# Edits to a minibinder against a Marvinbryantia formatexigens protein

The starting design was a 69-residue minibinder directed at the Tat pathway signal sequence domain protein of Marvinbryantia formatexigens DSM 14469.

Target sequence: MREWKKAGTAVLAAAALLTGSLPSAVSAGNISETEVPARTQIGVQAQYRESAAPETVYLVDVKWGEMQFTYTAAGVSVWNPATHAYEVKEESRWSGTGNTITVENHSNAEVTAVLSFEAAEGYSLTGTFDKAELRLPTAEGTDPDAPPTATTAFMLGGTLEAEADSFHTVGKITVAVK

Starting design: QSSIAFKVKDNANILAIRILKIGNKVLLIPIYKDKNGKIRYVIFPASSFKDGKFTKEALEKLKKLAKSQ

Co-folded model of the target and the binder:
Amino acid sequence: MREWKKAGTAVLAAAALLTGSLPSAVSAGNISETEVPARTQIGVQAQYRESAAPETVYLVDVKWGEMQFTYTAAGVSVWNPATHAYEVKEESRWSGTGNTITVENHSNAEVTAVLSFEAAEGYSLTGTFDKAELRLPTAEGTDPDAPPTATTAFMLGGTLEAEADSFHTVGKITVAVK
Amino acid sequence: QSSIAFKVKDNANILAIRILKIGNKVLLIPIYKDKNGKIRYVIFPASSFKDGKFTKEALEKLKKLAKSQ
């Protein structure tokens, strides 16, 4: 059993604390003394009040992998005497592991996740997503263990100059849920 | 040839964020792995998230929890 599934129980308790209860209202009656001297009538008023529409509860999980990427610099350039140009034997490339972001919608409303990348200061890197916008329908009517789910892949672009040869932070991804 | 490592997010110990919103009230529930590898969570109030970002204060608390636990 995953420990983060237990956070669902805590969320339900927090939701109950936040929602509060609906109040009831009572109306007063009217009396007229001028219409029938020997008789007094009291108007009894009642009001039907429907419970408020179900409150929207947003519960969205954003999960991501390790987000570890390797830049492999271009290989040896080879002179082509037929074209009078150098040809790159191996092009530079990016590869990555754990490069996915998954969004799960447990809300009783549709949600949209918008993803963006910002390179850290000193880096001229780009980031691309398979889908930079994930639209997830309401979880209403779905199994809690199989909620509306969307996944997108992220990949770095651009070039990286040689520096430390260990994993380190070069940027951040922002996931905006609305 | 050389290989250069990259990590996109600021805190490698955070695995997921659970967002709960009811009306104008927002709770943020980061899910992280402590120093012993156990999955834990912490509940932050709405004030810990401004302009689409965690506050510096909230991030510092997360970093301490992930390292010291």

All structures and effects on binding were computed by a predictive model, and none was measured.

The binder's second strand ran alongside a target strand, with L15, I17, I19 and K21 forming backbone hydrogen bonds to target W64, V62, V60 and Y58, respectively. Binder R18 made a salt bridge with target D61, while L20, I22, I29, I31 and Y41 lay against the target's N-terminal helical region. Binder V8 rested among target residues including M67 and I173.

Each variant was made from the best design so far, called the parent, and compared with it. Residues belong to the binder unless labelled as the target's.

## F6->M + V8->I

With F6->M + V8->I, the binder was predicted to grip the target about as tightly as the parent. M6 reached target V170, whereas F6 had lacked a consistent partner. I8 stayed against target M67 and I173 but exchanged its other neighbours for target F69 and F154. Neither edit was kept.

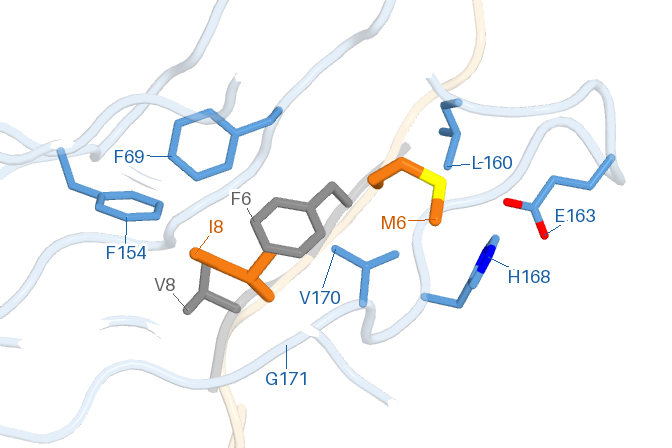
V8->I and F6->M near target F69, F154 and V170, with old side chains in gray, new ones in orange and target residues in blue. Only one of the repeated predictions is pictured each time, with dashes for its possible hydrogen bonds; the description keeps to bonds found in a majority of the models.

## A5->Y + I22->M

The A5->Y + I22->M change seemed to hurt predicted binding, and was dropped. Y5 found target T174, but M22 retained only target V57, losing target A15, L18, T19 and E55. Branched isoleucine may have filled this junction of helix and loop better than flexible methionine.

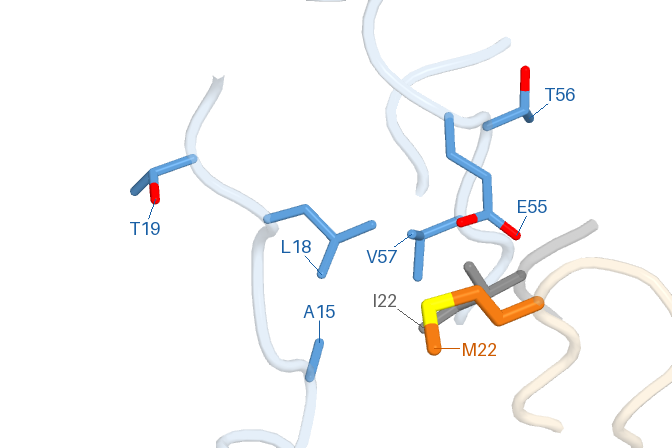
I22->M with target A15, L18, T19, E55 and V57.

## F6->G + A16->Q

Incorporating F6->G + A16->Q sharply reduced predicted affinity, and the pair was rejected. The variant could not be placed reliably on the target. Glycine may have destabilized the first strand, or glutamine may have crowded target K63, which A16 had touched.

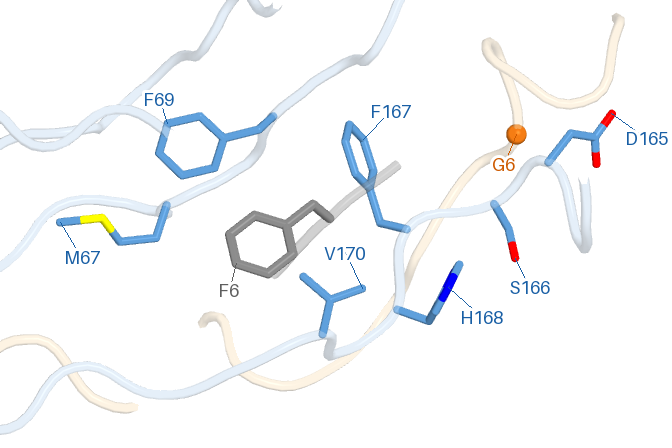
F6->G, with the variant laid onto the parent's pose, near target M67, F69 and V170.

## F6->I + K21->W

Judged against the parent, the F6->I + K21->W variant's modelled hold was neither firmer nor looser. Like F6, I6 had no lasting contact. W21 preserved the interactions with target Y58 and added target V60 and V177, perhaps offset by V8 losing target F117, K172 and I173. The parent was retained.

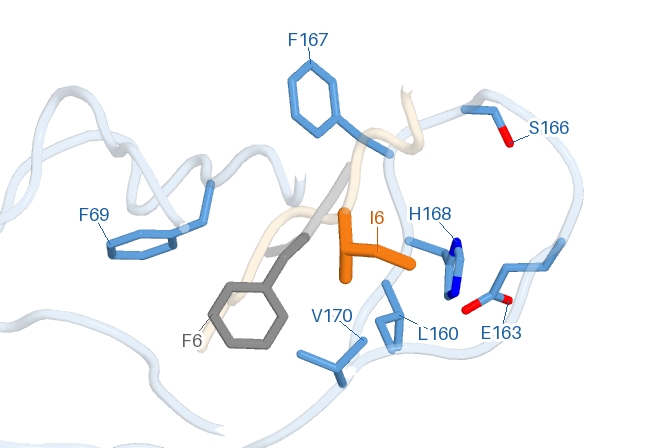
F6->I near target F69, L160, F167 and V170.

## K7->H + I31->M

The K7->H + I31->M variant was predicted to be about as good a binder as the parent, which stayed in place. The binder moved, and H7 lay against target K172, where K7 had only grazed target T169 and G171. Meanwhile, position 31 lost target W4, I22 lost target A15, and Y41 lost target A7.

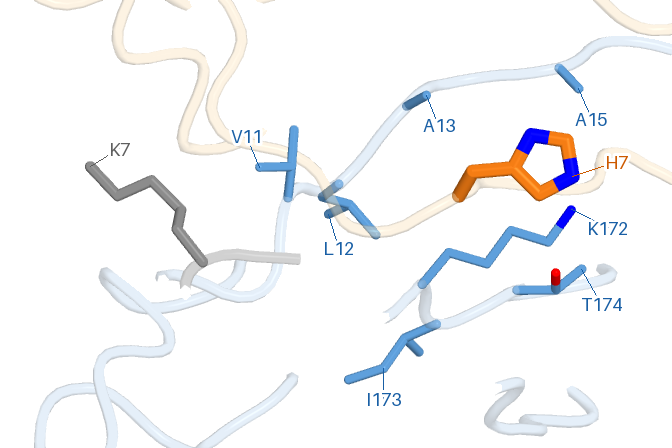
K7->H, with the old binder laid onto the new pose, near target K172, I173 and T174.

## S3->F + L15->I

Binding was modelled for S3->F + L15->I, which helped, and this variant became the parent. S3 had made no regular contact, but F3 lay against target Y58 and V177. I15 kept the backbone bond to target W64.

The binder also repositioned, with F3 and I4 forming backbone hydrogen bonds to target V177, and F6 to target V175. The first strand now paired with the target's C-terminal strand, in addition to the pairing made by the second. The aromatic ring plausibly anchored this arrangement, although the edits were not tested separately.

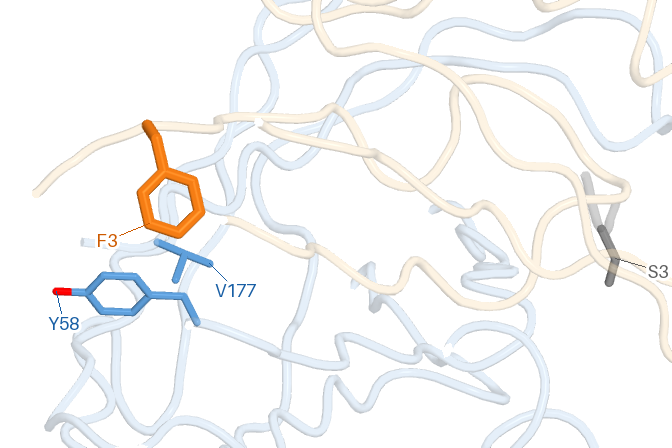
S3->F, with the old binder laid onto the new pose, beside target Y58 and V177.

## I19->V + Y41->L

With I19->V + Y41->L, the binder was expected to grip more loosely than the parent, so neither edit was kept. V19 maintained the backbone bond to target V60 but no longer reached target V177, and L41 lost the tyrosine's contact with target A7. Both smaller side chains gave up nonpolar contact, a likely reason for the decline.

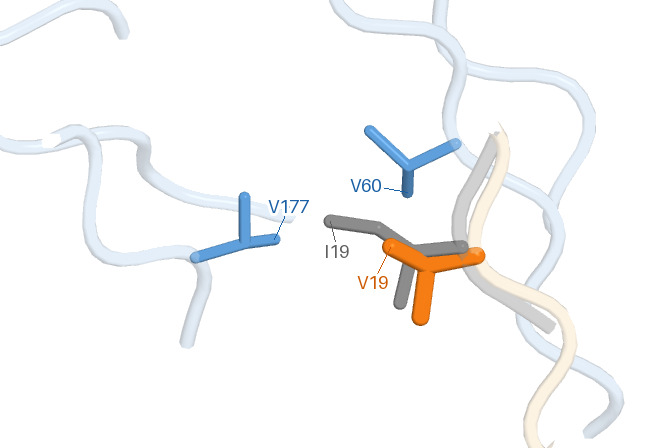
I19->V with target V60 and V177.

## F6->E + I19->F

The F6->E + I19->F change appeared to weaken computed binding and was discarded. In this parent, F6 lay against target V62, W64 and V175. E6 instead touched target K172, and the backbone bonds from positions 6 and 4 disappeared. F19 traded target V177 for target V62. A carboxylate was probably ill suited to the nonpolar site that F6 had occupied.

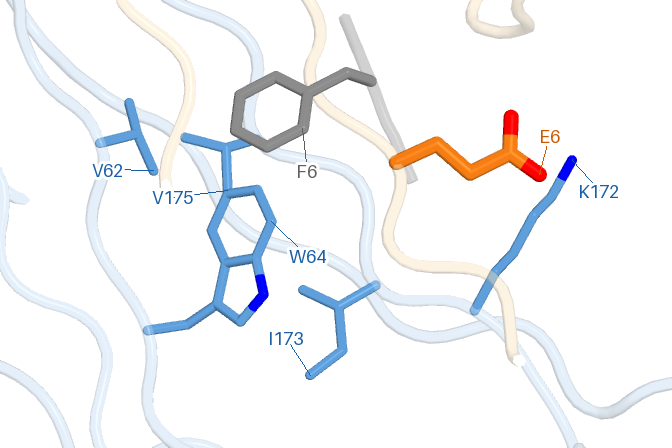
F6->E with target V62, W64, K172 and V175.

## K7->H + V8->I

Incorporating K7->H + V8->I boosted predicted affinity, and both edits were carried forward. H7 kept the lysine's contact with target K172 and added contact and a hydrogen bond with target T174. I8 retained the valine's interactions with target W64 and I173, and its extra carbon brought it to target I101.

Each edit had appeared earlier in a pair with no net effect. Their value may have depended on the new strand pairing, or on being combined.

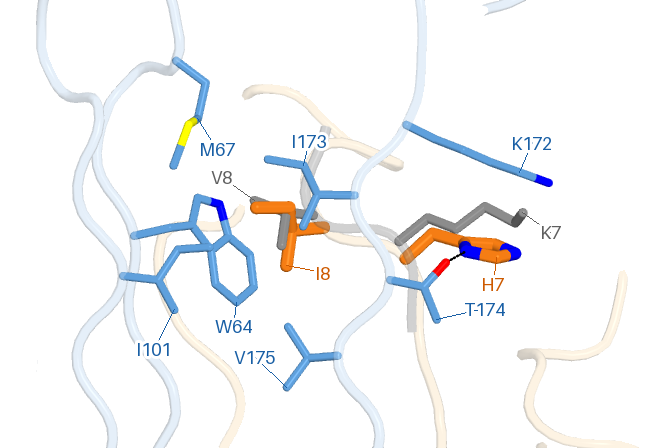
V8->I and K7->H with target W64, I101, K172, I173 and T174.

## R18->I + L27->M

Relative to the parent, the R18->I + L27->M variant's predicted hold was looser, and it was set aside. I18 still touched target L59 and D61 and gained target V11, but lost the salt bridge to target D61 and a hydrogen bond to the backbone of target K5. M27 newly reached target L18. The added nonpolar contacts apparently did not repay the arginine's polar interactions.

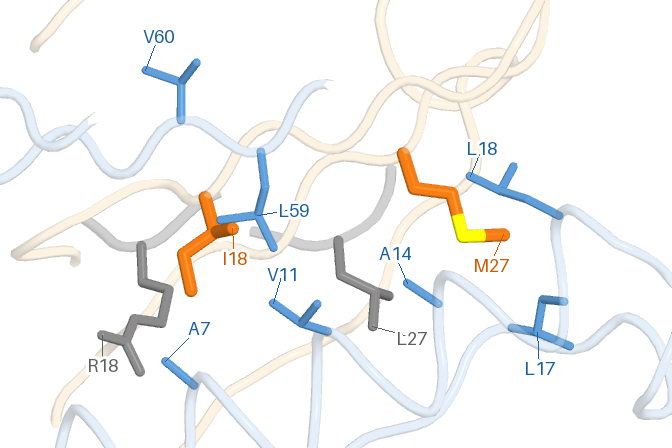
R18->I and L27->M near target V11, A14, L18 and L59.

## S2->P + F49->I

The S2->P + F49->I variant was modelled as a better binder than the parent and replaced it. S2 had only brushed the target's C-terminus, whereas P2 settled against target A176. Elsewhere, K9 gained contact with target W64. Proline may have stiffened the approach to the first strand. Position 49 had no persistent target contact before or after, so the contacts could not explain any contribution from it.

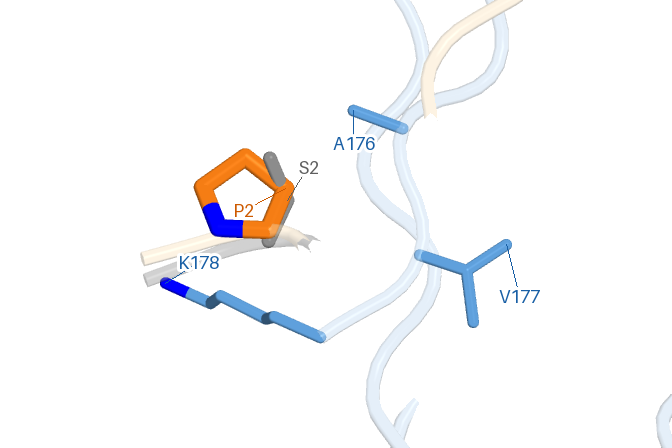
S2->P with target A176, V177 and K178.

## I8->Y + K21->Y

Binding was computed for I8->Y + K21->Y, which hurt it severely, and the edits were abandoned. No dependable binding arrangement emerged. I8 had been nestled among target W64, M67, I101 and I173, where tyrosine was probably too large. Position 21 had earlier accommodated tryptophan, making position 8 the likelier cause, though that test involved a different parent.

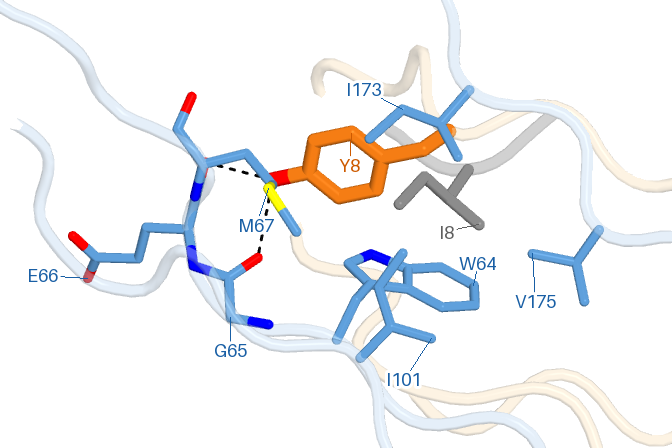
I8->Y with target W64, M67, I101 and I173.

## K9->S + I14->V

With K9->S + I14->V, the predicted grip was about as tight as the parent's, and the edits were not adopted. S9 only skimmed target W64, giving up the lysine's contact with target M67 and its hydrogen bond and salt bridge to target E66. V14 still lay against target W64. The salt bridge therefore seemed dispensable, perhaps because exposed charge pairs compete with water.

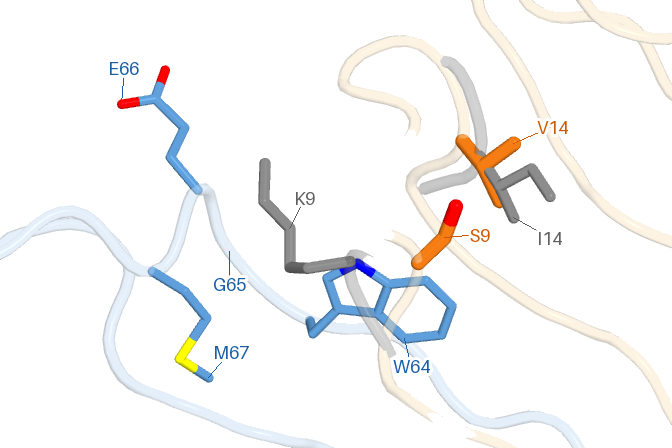
K9->S and I14->V with target W64, E66 and M67.

## F3->S + G52->Y

The F3->S + G52->Y change seemed to damage predicted binding badly and was rejected. S3 touched only target K178, losing target Y58 and V177, including the backbone bond. Neighbouring I4, H7 and I8 also shed contacts. Position 52 remained outside the interface, although replacing a loop glycine could have strained the fold. The result agreed with a role for F3 as an anchor.

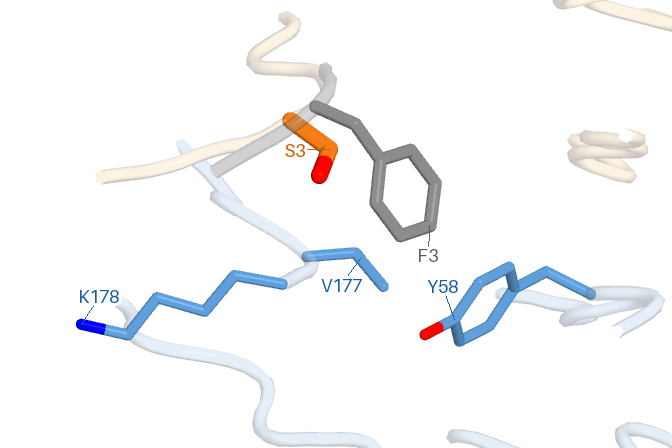
F3->S with target Y58, V177 and K178.

## H7->F + K9->I

Incorporating H7->F + K9->I lowered expected affinity, leaving the parent unchanged. F7 still touched target K172 and T174 but could not form the histidine's hydrogen bond. I9 left target W64 and E66 for target G171, K172 and I173, while I8 lost target M67 and K53 came near the like-charged target K172. Since serine had been tolerated at position 9, the missing H7 bond or this rearrangement was a likelier cause than the lost salt bridge.

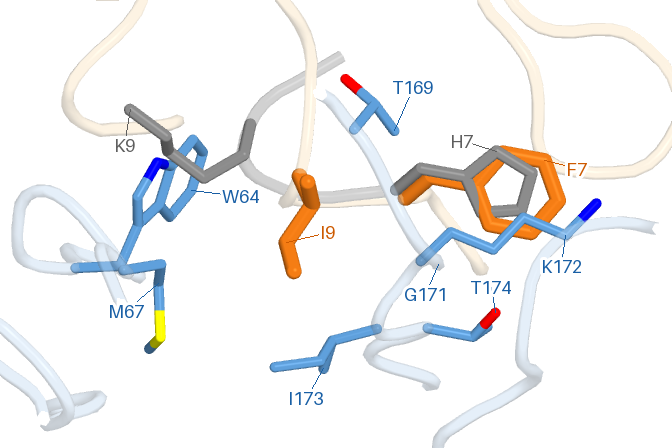
K9->I and H7->F with target W64, M67, K172, I173 and T174.

## I4->P + I14->E

Compared with the parent, the I4->P + I14->E variant's computed hold was looser, and it was not pursued. P4 lost both side-chain contact and the backbone bond with target V177, and P2, F6 and K9 also lost contacts. Proline lacks an amide hydrogen and probably interrupted the strand pairing. E14 made a backbone bond to target W64 in place of the isoleucine's nonpolar contact.

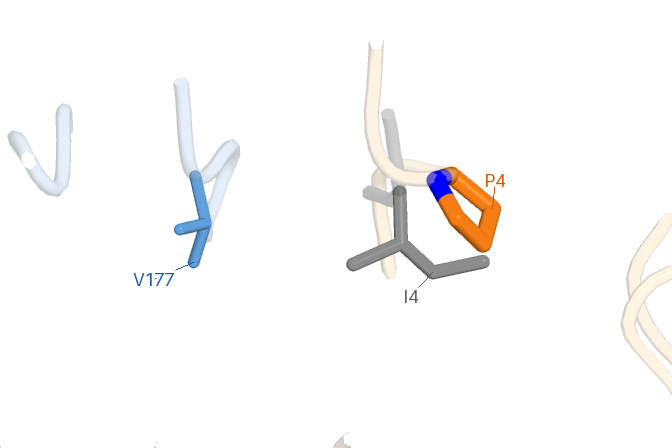
I4->P beside target V177.

## F6->K + K9->G

The F6->K + K9->G variant was predicted to be a much worse binder than the parent and was discarded. The binder shifted, leaving K6 only glancing contact with target I173 and V175, and G9 with target T169. I4 lost its backbone bond to target V177. As with glutamate, a charge at position 6 accompanied disrupted strand pairing, although the flexibility of G9 may have contributed.

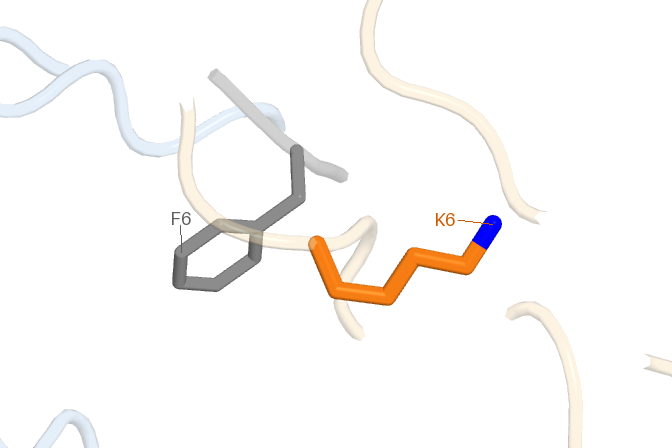
F6->K, with the old binder laid onto the new pose and no target residue close enough to be drawn.

## Final design and what the target favors

The best design carried S2->P, S3->F, K7->H, V8->I, L15->I and F49->I. It was predicted to bind far better than the starting design, with a confidently modelled interface.

Final sequence: QPFIAFHIKDNANIIAIRILKIGNKVLLIPIYKDKNGKIRYVIFPASSIKDGKFTKEALEKLKKLAKSQ

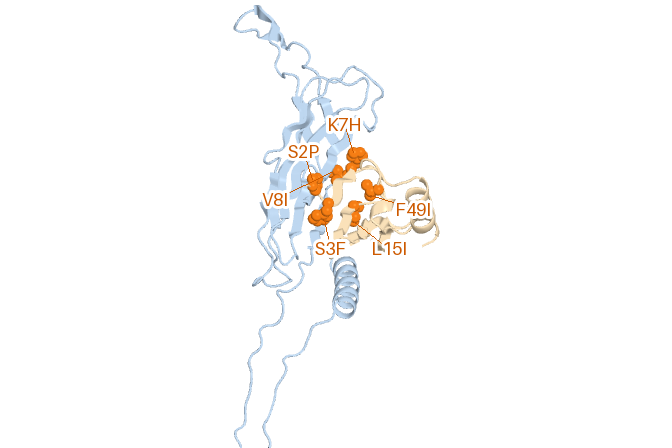
The final complex, with the target in pale blue, the binder in pale orange and side chains that differ from the start as orange spheres.

The predictions favored a binder that paired with two target strands, using residues 3 to 8 along target I173 to V177 and residues 17 to 21 along target Y58 to V62. The preferred side chains were an aromatic at position 3 against target Y58 and V177, a hydrophobic residue at 6 against target V62, W64 and V175, and a compact branched residue at 8 beside target I101. Histidine at 7 and arginine at 18 supplied polar interactions with target T174 and D61. Isoleucine was favored at 19 and 22, as was tyrosine at 41 against the target helix. Positions 9, 14 and 21 tolerated serine, valine and tryptophan, respectively.

The predictions argued against charge or glycine at position 6, proline at 4, a small residue at 3, a bulky ring at 8, and nonpolar replacements at 7 or 18. Because all edits were made in pairs, these preferences for individual positions remained inferences.